Student: The target is a META domain-containing protein from Flavobacteriaceae: MLFNATWELEYLSGPRIAFNGLFPDKKPQFSFNKETHKVEGNAGCNGYRADYTLDGNTISFGENGPTTMMYCGEGEQFFLNTMRKVNKYSIDADGKLNLMIGDVPMMRFKKVALEK

The starting antibody Fv is: VH: QVQLVQSGAEVKKPGASVKVSCKASGYIFEVFNIHWVRQAPGQGLEWMGTIFLIIDKPNYAQKFQGRVSMTRDTSTSTVYMELSSLRYEDTAVYYCARDGLSISSSGSRLHPEPLAYWGQGTLVTVSS VL: QSVLTQPASVSGSPGQSITISCTGTSSDIGNLDYVSWYQQHPGKAPKLMIYEVSNRPSGVSSRFSGSKSGNTASLTISGLQAEDEADYYCFSLTDNGLEVFGGGTKLTVL

A model of the two together, with the target as the first chain:
């Protein structure tokens, strides 16, 4: 369920700005590549690419390799810093991905329909 | 259980600075925001600002911009609020507060609980 | 320096219901659903009673309820008890990212 999907961020714990104001251009989204052990997508307006490790429900993301170096607002800062601290995941009955720090759900993603 | 324990009462002269500490325990320190709220005697609650620990960045109420500094020390799980150029009007009880988080009974919705956990308050008195 | 307007005081008798209003602009209250309410007894820290307009945290009596219509949020306390005598504050996350308290309401139980 984790694979063969694009995950789009719909909730981010921490910011005190409504989600749409946090990511006015593009919502962060990424896909897992099972063969390369990398995630790829975007973090708001810059590209996002990281190695991941996965063992059961334990997951970690490596340092974000910069794809572009534009400042894209506080939303991207919250997203990137949170991704580096994530250590667990779960998938809800509704099919949503939660990325967690300990038992605290920090980010929730909806599945974007597979195109092409 | 979540606890926020603040430093003790202080008496300061006008023009001085005060630094109030807030030591957190019972949770993963960096994943929750800490707010500072003050209350002058006989007055209402006043939001001073928030430190976002995930990005180590404060957001100050405009009234306090330039006089307030909010910082953290991760090694001691402590946040600090420093207020400079003190005036008599700054006499107040200063609180730190942490947001909470609840999950709906189905587990599918996340609900932030603003200012769910409060420190005991720190009285700062500004007098000559 | 409150931008949210609350009545300065309200009163009620034991067993009755009372409502405390909290009014702002559409930016303050109307556009988003991030209104919370706090109870404060003298000498104590505030306690969260309602969040997201109408949700109760665990451990808060069902006698407390919240609602919103347009730019006005309301806290209703039913079955009024002596222990409900306290100051009550609304708090809102505005649509421009600012956070603001109401001026507070003293509830007296007669």
């Amino acid at each position: 369920m984790l694979f063969n999907a694009t995950w789009e961020l719909e909730y981010l714990s921490g910011p005190r700005i409504a989600f749409n104001g946090l990511f006015p251009d593009k919502k962060p989204q990424f896909s897992f590549n099972k063969e390369t052990h990398k995630v790829e997508g975007n973090a708001g307006c810059n590209g996002y690419r990281a190695d991941y490790t996965l063992d059961g429900n334990t997951i970690s993301f490596g340092e974000n390799g910069p794809t572009t170096m534009m400042y894209c607002g506080e939303g991207e800062q919250f997203f990137l810093n949170t991704m580096r601290k994530v250590n667990k995941y779960s998938i809800d009955a509704d099919g949503k991905l939660n990325l967690m720090i300990g038992d605290v759900p920090m980010m929730r993603f909806k599945k974007v329909a597979l195109e092409k | 259980q979540v606890q926020l324990v603040q430093s003790g009462a202080e008496v300061k002269k006008p023009g001085a600075s005060v630094k109030v500490s807030c030591k957190a325990s019972g949770y993963i320190f960096e994943v929750f925001n800490i707010h500072w709220v003050r209350q002058a005697p006989g007055q209402g609650l006043e939001w001073m600002g928030t430190i976002f620990l995930i990005i180590d960045k404060p957001n100050y109420a405009q009234k306090f911009q330039g006089r307030v500094s909010m910082t953290r020390d991760t090694s001691t799980s402590t946040v600090y609020m420093e207020l400079s150029s003190l005036r008599y009007e700054d006499t107040a009880v200063y609180y730190c507060a942490r947001d909470g988080l609840s999950i709906s009974s189905s587990g599918s919705r996340l609900h932030p609980e603003p200012l769910a956990y409060w420190g005991q308050g720190t009285l700062v008195t500004v007098s000559s | 320096q409150s931008v949210l307007t609350q009545p300065a005081s309200v009163s009620g008798s034991p067993g009755q219901s009372i409502t405390i209003s909290c009014t702002g602009t559409s930016s303050d209250i109307g556009n988003l659903d991030y209104v919370s309410w706090y109870q404060q007894h003298p000498g104590k820290a505030p306690k969260l009673m309602i969040y997201e307009v109408s949700n109760r945290p665990s451990g808060v009596s069902s006698r407390f309820s919240g609602s919103k219509s347009g730019n006005t949020a309301s806290l209703t306390i039913s079955g009024l008890q002596a222990e409900d005598e306290a100051d009550y504050y609304c708090f809102s996350l505005t649509d421009n990212g600012l956070e603001v308290f109401g001026g507070g309401t003293k509830l007296t139980v007669l």

Where do they meet?

Tutor: The site spans a loop carrying G14 and R16, a helical face from Q77 to K85, and strand residues including Y11, I101, V104, P105, M106 and R108. H: and L: mark the antibody's heavy and light chains, each numbered sequentially, and unprefixed residues are the target's. Every structure and effect here is computed, not measured.

Student: H:N33 hydrogen-bonds to the G14 backbone, and H:P114 grazes R16. How would H:N33H/H:P114L change the interaction?

Tutor: It is predicted to weaken it greatly, leaving no reliable binding arrangement. Histidine may not reproduce the hydrogen bond, or losing proline may loosen CDR-H3; the effects can't be separated.

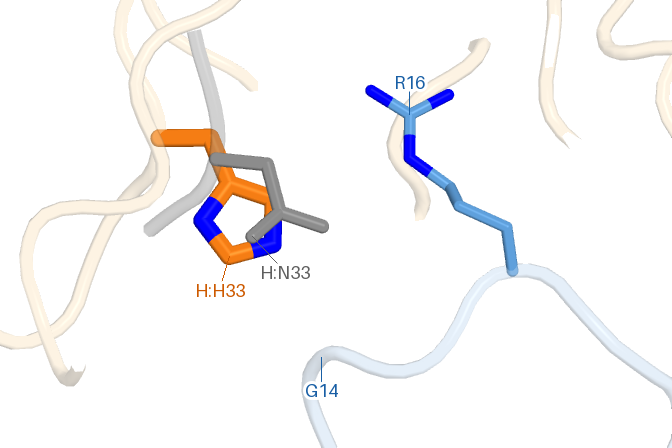
H:N33H near G14 and R16, with the old side chain gray, the new one orange and target residues blue. Here and below, any dashes link polar atoms that lie close in one sampled model; a bond that most other predictions lack is treated as absent in the text.

Student: H:F52 lies against R16 and F78. Is H:F52Y worse at binding than the baseline?

Tutor: Yes, it is predicted to be worse, and its placement is uncertain. Perhaps the added hydroxyl finds neither room nor a partner.

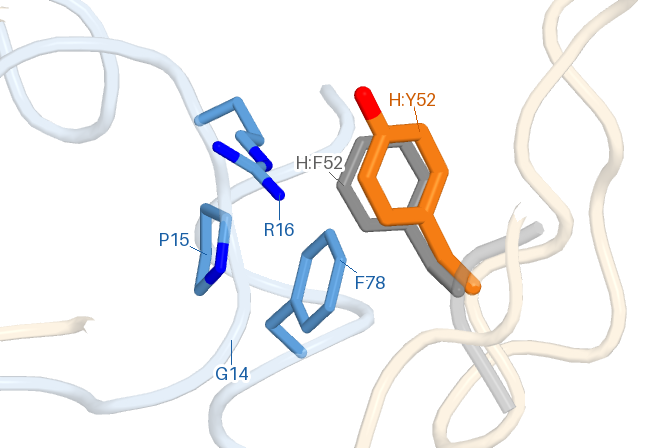
H:F52Y beside G14, P15, R16 and F78.

Student: H:I28 touches I101, while H:R109 has no lasting contact. What verdict would you give H:I28L/H:R109G?

Tutor: Neutral; predicted binding is about flat, so the baseline stays. Leucine still meets I101, and the glycine just brushes R108. A similarly sized hydrocarbon plausibly does isoleucine's job.

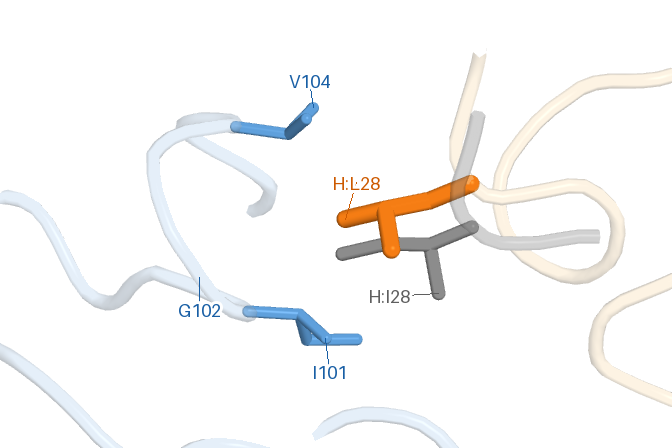
H:I28L with I101, G102 and V104.

Student: Back to H:F52, against R16 and F78. Where does H:F52I land relative to the baseline?

Tutor: Far below it in the prediction, with no trustworthy pose. Isoleucine is hydrophobic too, but probably can't replace a flat ring against arginine and phenylalanine.

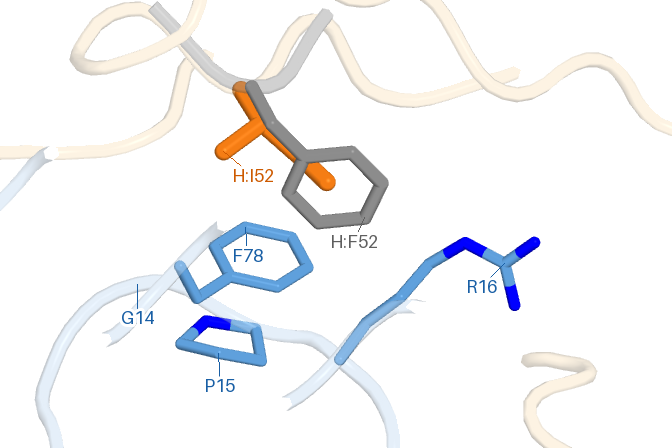
H:F52I amid G14, P15, R16 and F78.

Student: Is binding preserved, improved or reduced when H:I28M alters the residue touching I101?

Tutor: Sharply reduced, by prediction, and the complex is unresolved. Since leucine was tolerated in a paired candidate, this spot may prefer a compact, branched side chain to a long, flexible one.

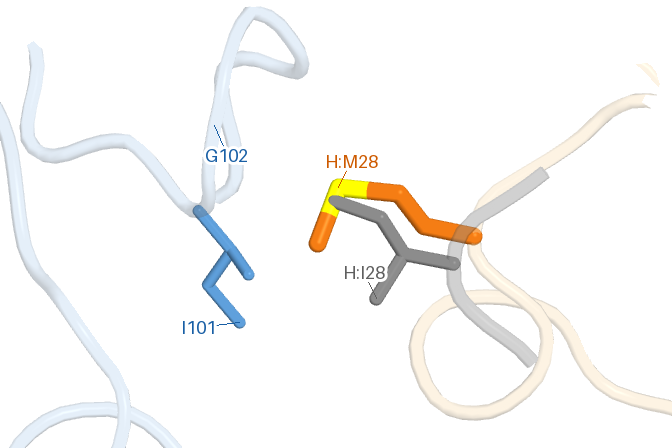
H:I28M near I101 and G102.

Student: H:I55 rests on Q77, F78 and N81. Does H:I55V bind less or more avidly than the baseline?

Tutor: Less avidly, as modelled. Valine keeps Q77 and F78 but loses N81. H:K57 trades its salt bridge with E74 for a hydrogen bond to Q77, and H:H35 gains one to R16. These apparently don't offset the reduced helix coverage and lost charge pair.

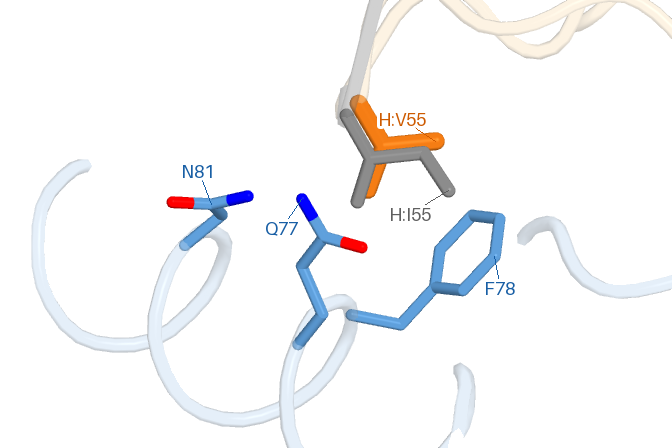
H:I55V with Q77, F78 and N81.

Student: How would H:F52W change things at the contact with R16 and F78?

Tutor: It is expected to weaken binding greatly, and no dependable pose emerges. The double ring may be too bulky. With tyrosine and isoleucine also falling short, the space seems fitted to phenylalanine.

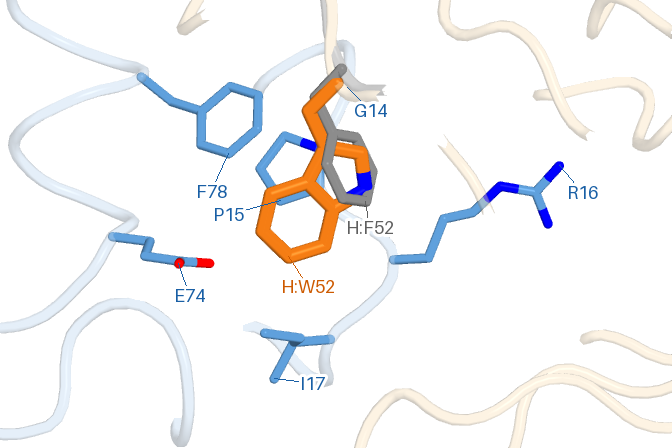
H:F52W among G14, P15, R16, I17, E74 and F78.

Student: H:D99 forms a salt bridge with R16, which L:L93 also touches. Is H:D99Y/L:L93Q worse than the baseline?

Tutor: Yes, far worse in the prediction, with no settled arrangement. Removing a negative charge beside arginine is a likely cause, though the leucine replacement could contribute.

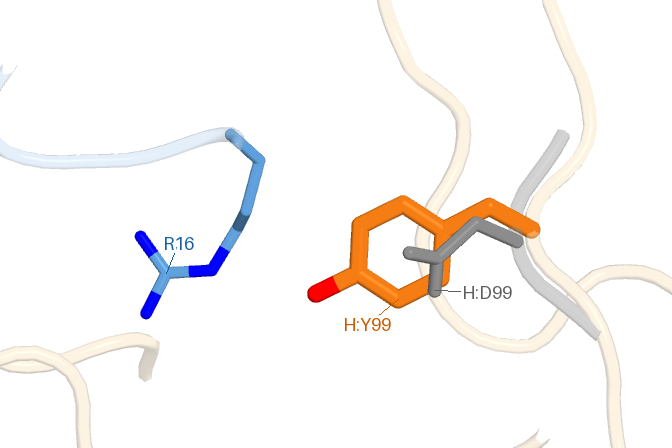
H:D99Y beside R16.

Student: H:F32 sits against V104. What is your verdict on H:F32D?

Tutor: Strongly unfavourable; predicted binding drops, and the antibody can't be placed with confidence. Aspartate presumably pays a price for shedding water beside a nonpolar valine.

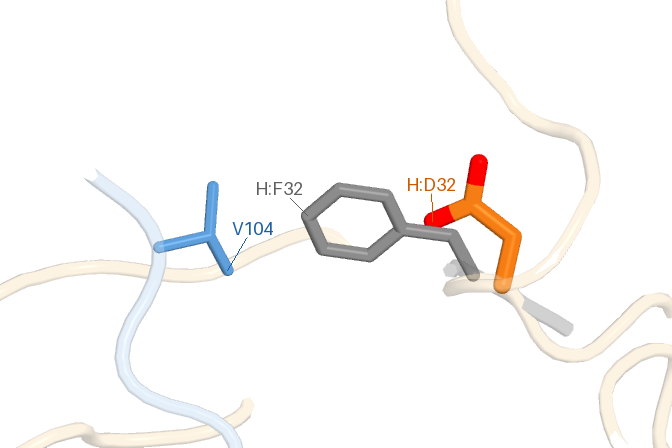
H:F32D next to V104.

Student: Neither H:H111 nor L:D95 touches the target consistently. Where does H:H111Q/L:D95S land?

Tutor: Above the baseline in predicted binding, so both replacements carry forward. Neither new residue makes a steady contact, although L:Y34 now meets A18. The loops may settle differently, but the contacts don't establish why, or which replacement matters.

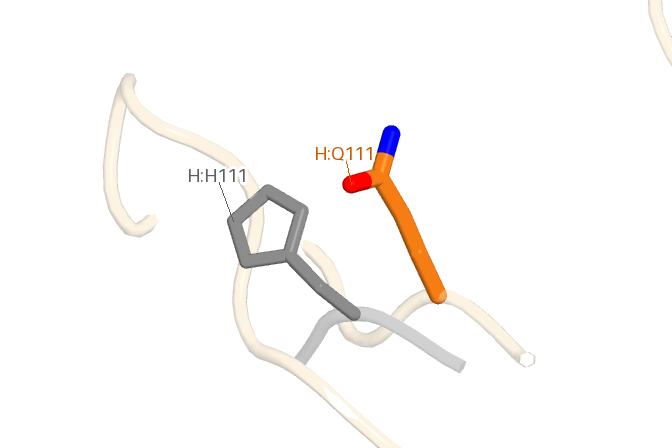
H:H111Q, with no target residue close enough to draw.

Student: H:V31 touches I101, V104 and M106. Is binding preserved, improved or reduced following H:V31A?

Tutor: Improved, according to the prediction, and this candidate becomes the baseline. Alanine keeps V104 and M106 but gives up I101, while H:I54 loses K85. Lost contacts don't explain a gain, though a smaller side chain might let the loop sit more comfortably.

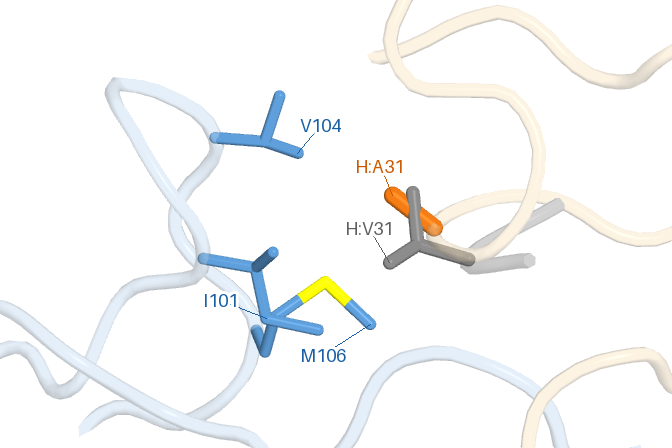
H:V31A with I101, V104 and M106.

Student: On this baseline, H:F52 still meets R16 and F78. Does H:F52I now bind less or more avidly?

Tutor: Much less avidly, again by prediction. This time there is a pose: isoleucine touches G14, R16 and F78. H:I54 regains K85 but loses N81, and H:I55 loses Q77. The ring may therefore help position its neighbours on the helix.

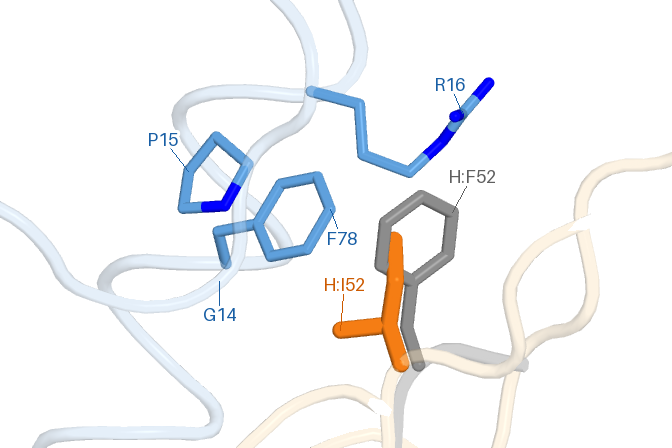
H:F52I alongside G14, P15, R16 and F78.

Student: H:L110 contacts Y11, P105 and R108, while L:N96 has no regular target partner. How would H:L110Y/L:N96K change the interaction?

Tutor: It is predicted to strengthen it, and both join the baseline. Tyrosine keeps the same partners, and the lysine makes no persistent contact. An aromatic face could suit tyrosine, proline and arginine neighbours, but neither replacement is tested alone.

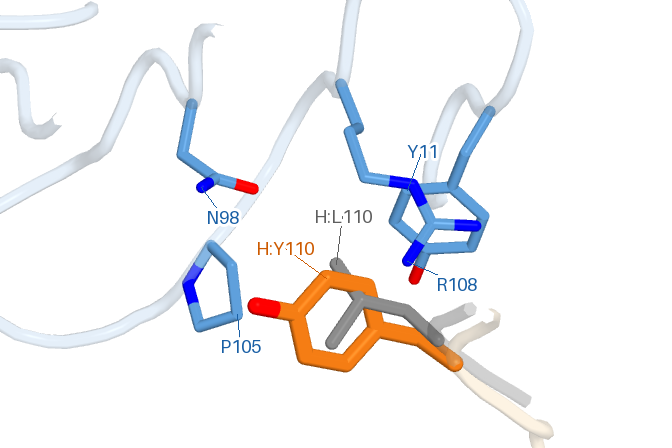
H:L110Y with Y11, N98, P105 and R108.

Student: H:I54 nestles against F78, N81, T82 and M106. Is H:I54S worse than the baseline?

Tutor: Yes, predicted binding is far worse, and no convincing pose remains. Small, polar serine probably leaves the space between helix and strand unfilled.

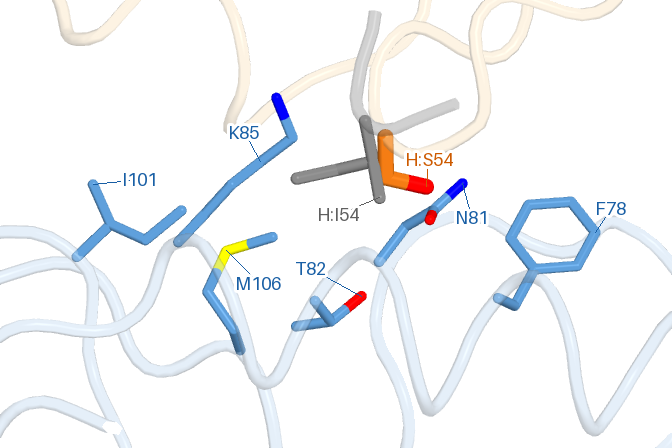
H:I54S near F78, N81, T82, K85, I101 and M106.

Student: Which design is best overall?

Tutor: The one carrying H:V31A/H:L110Y/H:H111Q/L:D95S/L:N96K. It is predicted to bind far better than the start, with a confidently modelled interface: VH: QVQLVQSGAEVKKPGASVKVSCKASGYIFEAFNIHWVRQAPGQGLEWMGTIFLIIDKPNYAQKFQGRVSMTRDTSTSTVYMELSSLRYEDTAVYYCARDGLSISSSGSRYQPEPLAYWGQGTLVTVSS VL: QSVLTQPASVSGSPGQSITISCTGTSSDIGNLDYVSWYQQHPGKAPKLMIYEVSNRPSGVSSRFSGSKSGNTASLTISGLQAEDEADYYCFSLTSKGLEVFGGGTKLTVL

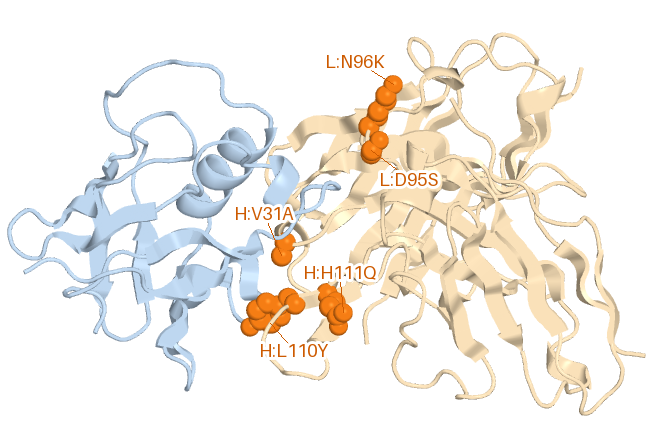
The final complex, with the target pale blue, the binder pale orange and side chains that differ from the start as orange spheres.

Student: So what does this target want from a binder?

Tutor: The predictions favor hydrophobic side chains of the right shape around F78: phenylalanine at H:52 and isoleucines at H:54 and H:55. Along I101, V104 and M106, they favor a branched residue at H:28, a small alanine at H:31 and the nonpolar ring of H:F32.

At the target loop, the best model pairs R16 with acidic H:D99 and L:E99, flanks it with L:L93, and keeps the hydrogen bond from H:N33 to G14. Tyrosine at H:110 covers Y11, P105 and R108. Support for these choices comes from paired replacements or modelled contacts alone, as it does for H:Q111, L:S95 and L:K96.

The predictions argue against tyrosine, tryptophan or isoleucine at H:52, smaller residues at H:54 or H:55, methionine at H:28, a negative charge at H:32 and, less certainly, disturbing the partners of G14 and R16.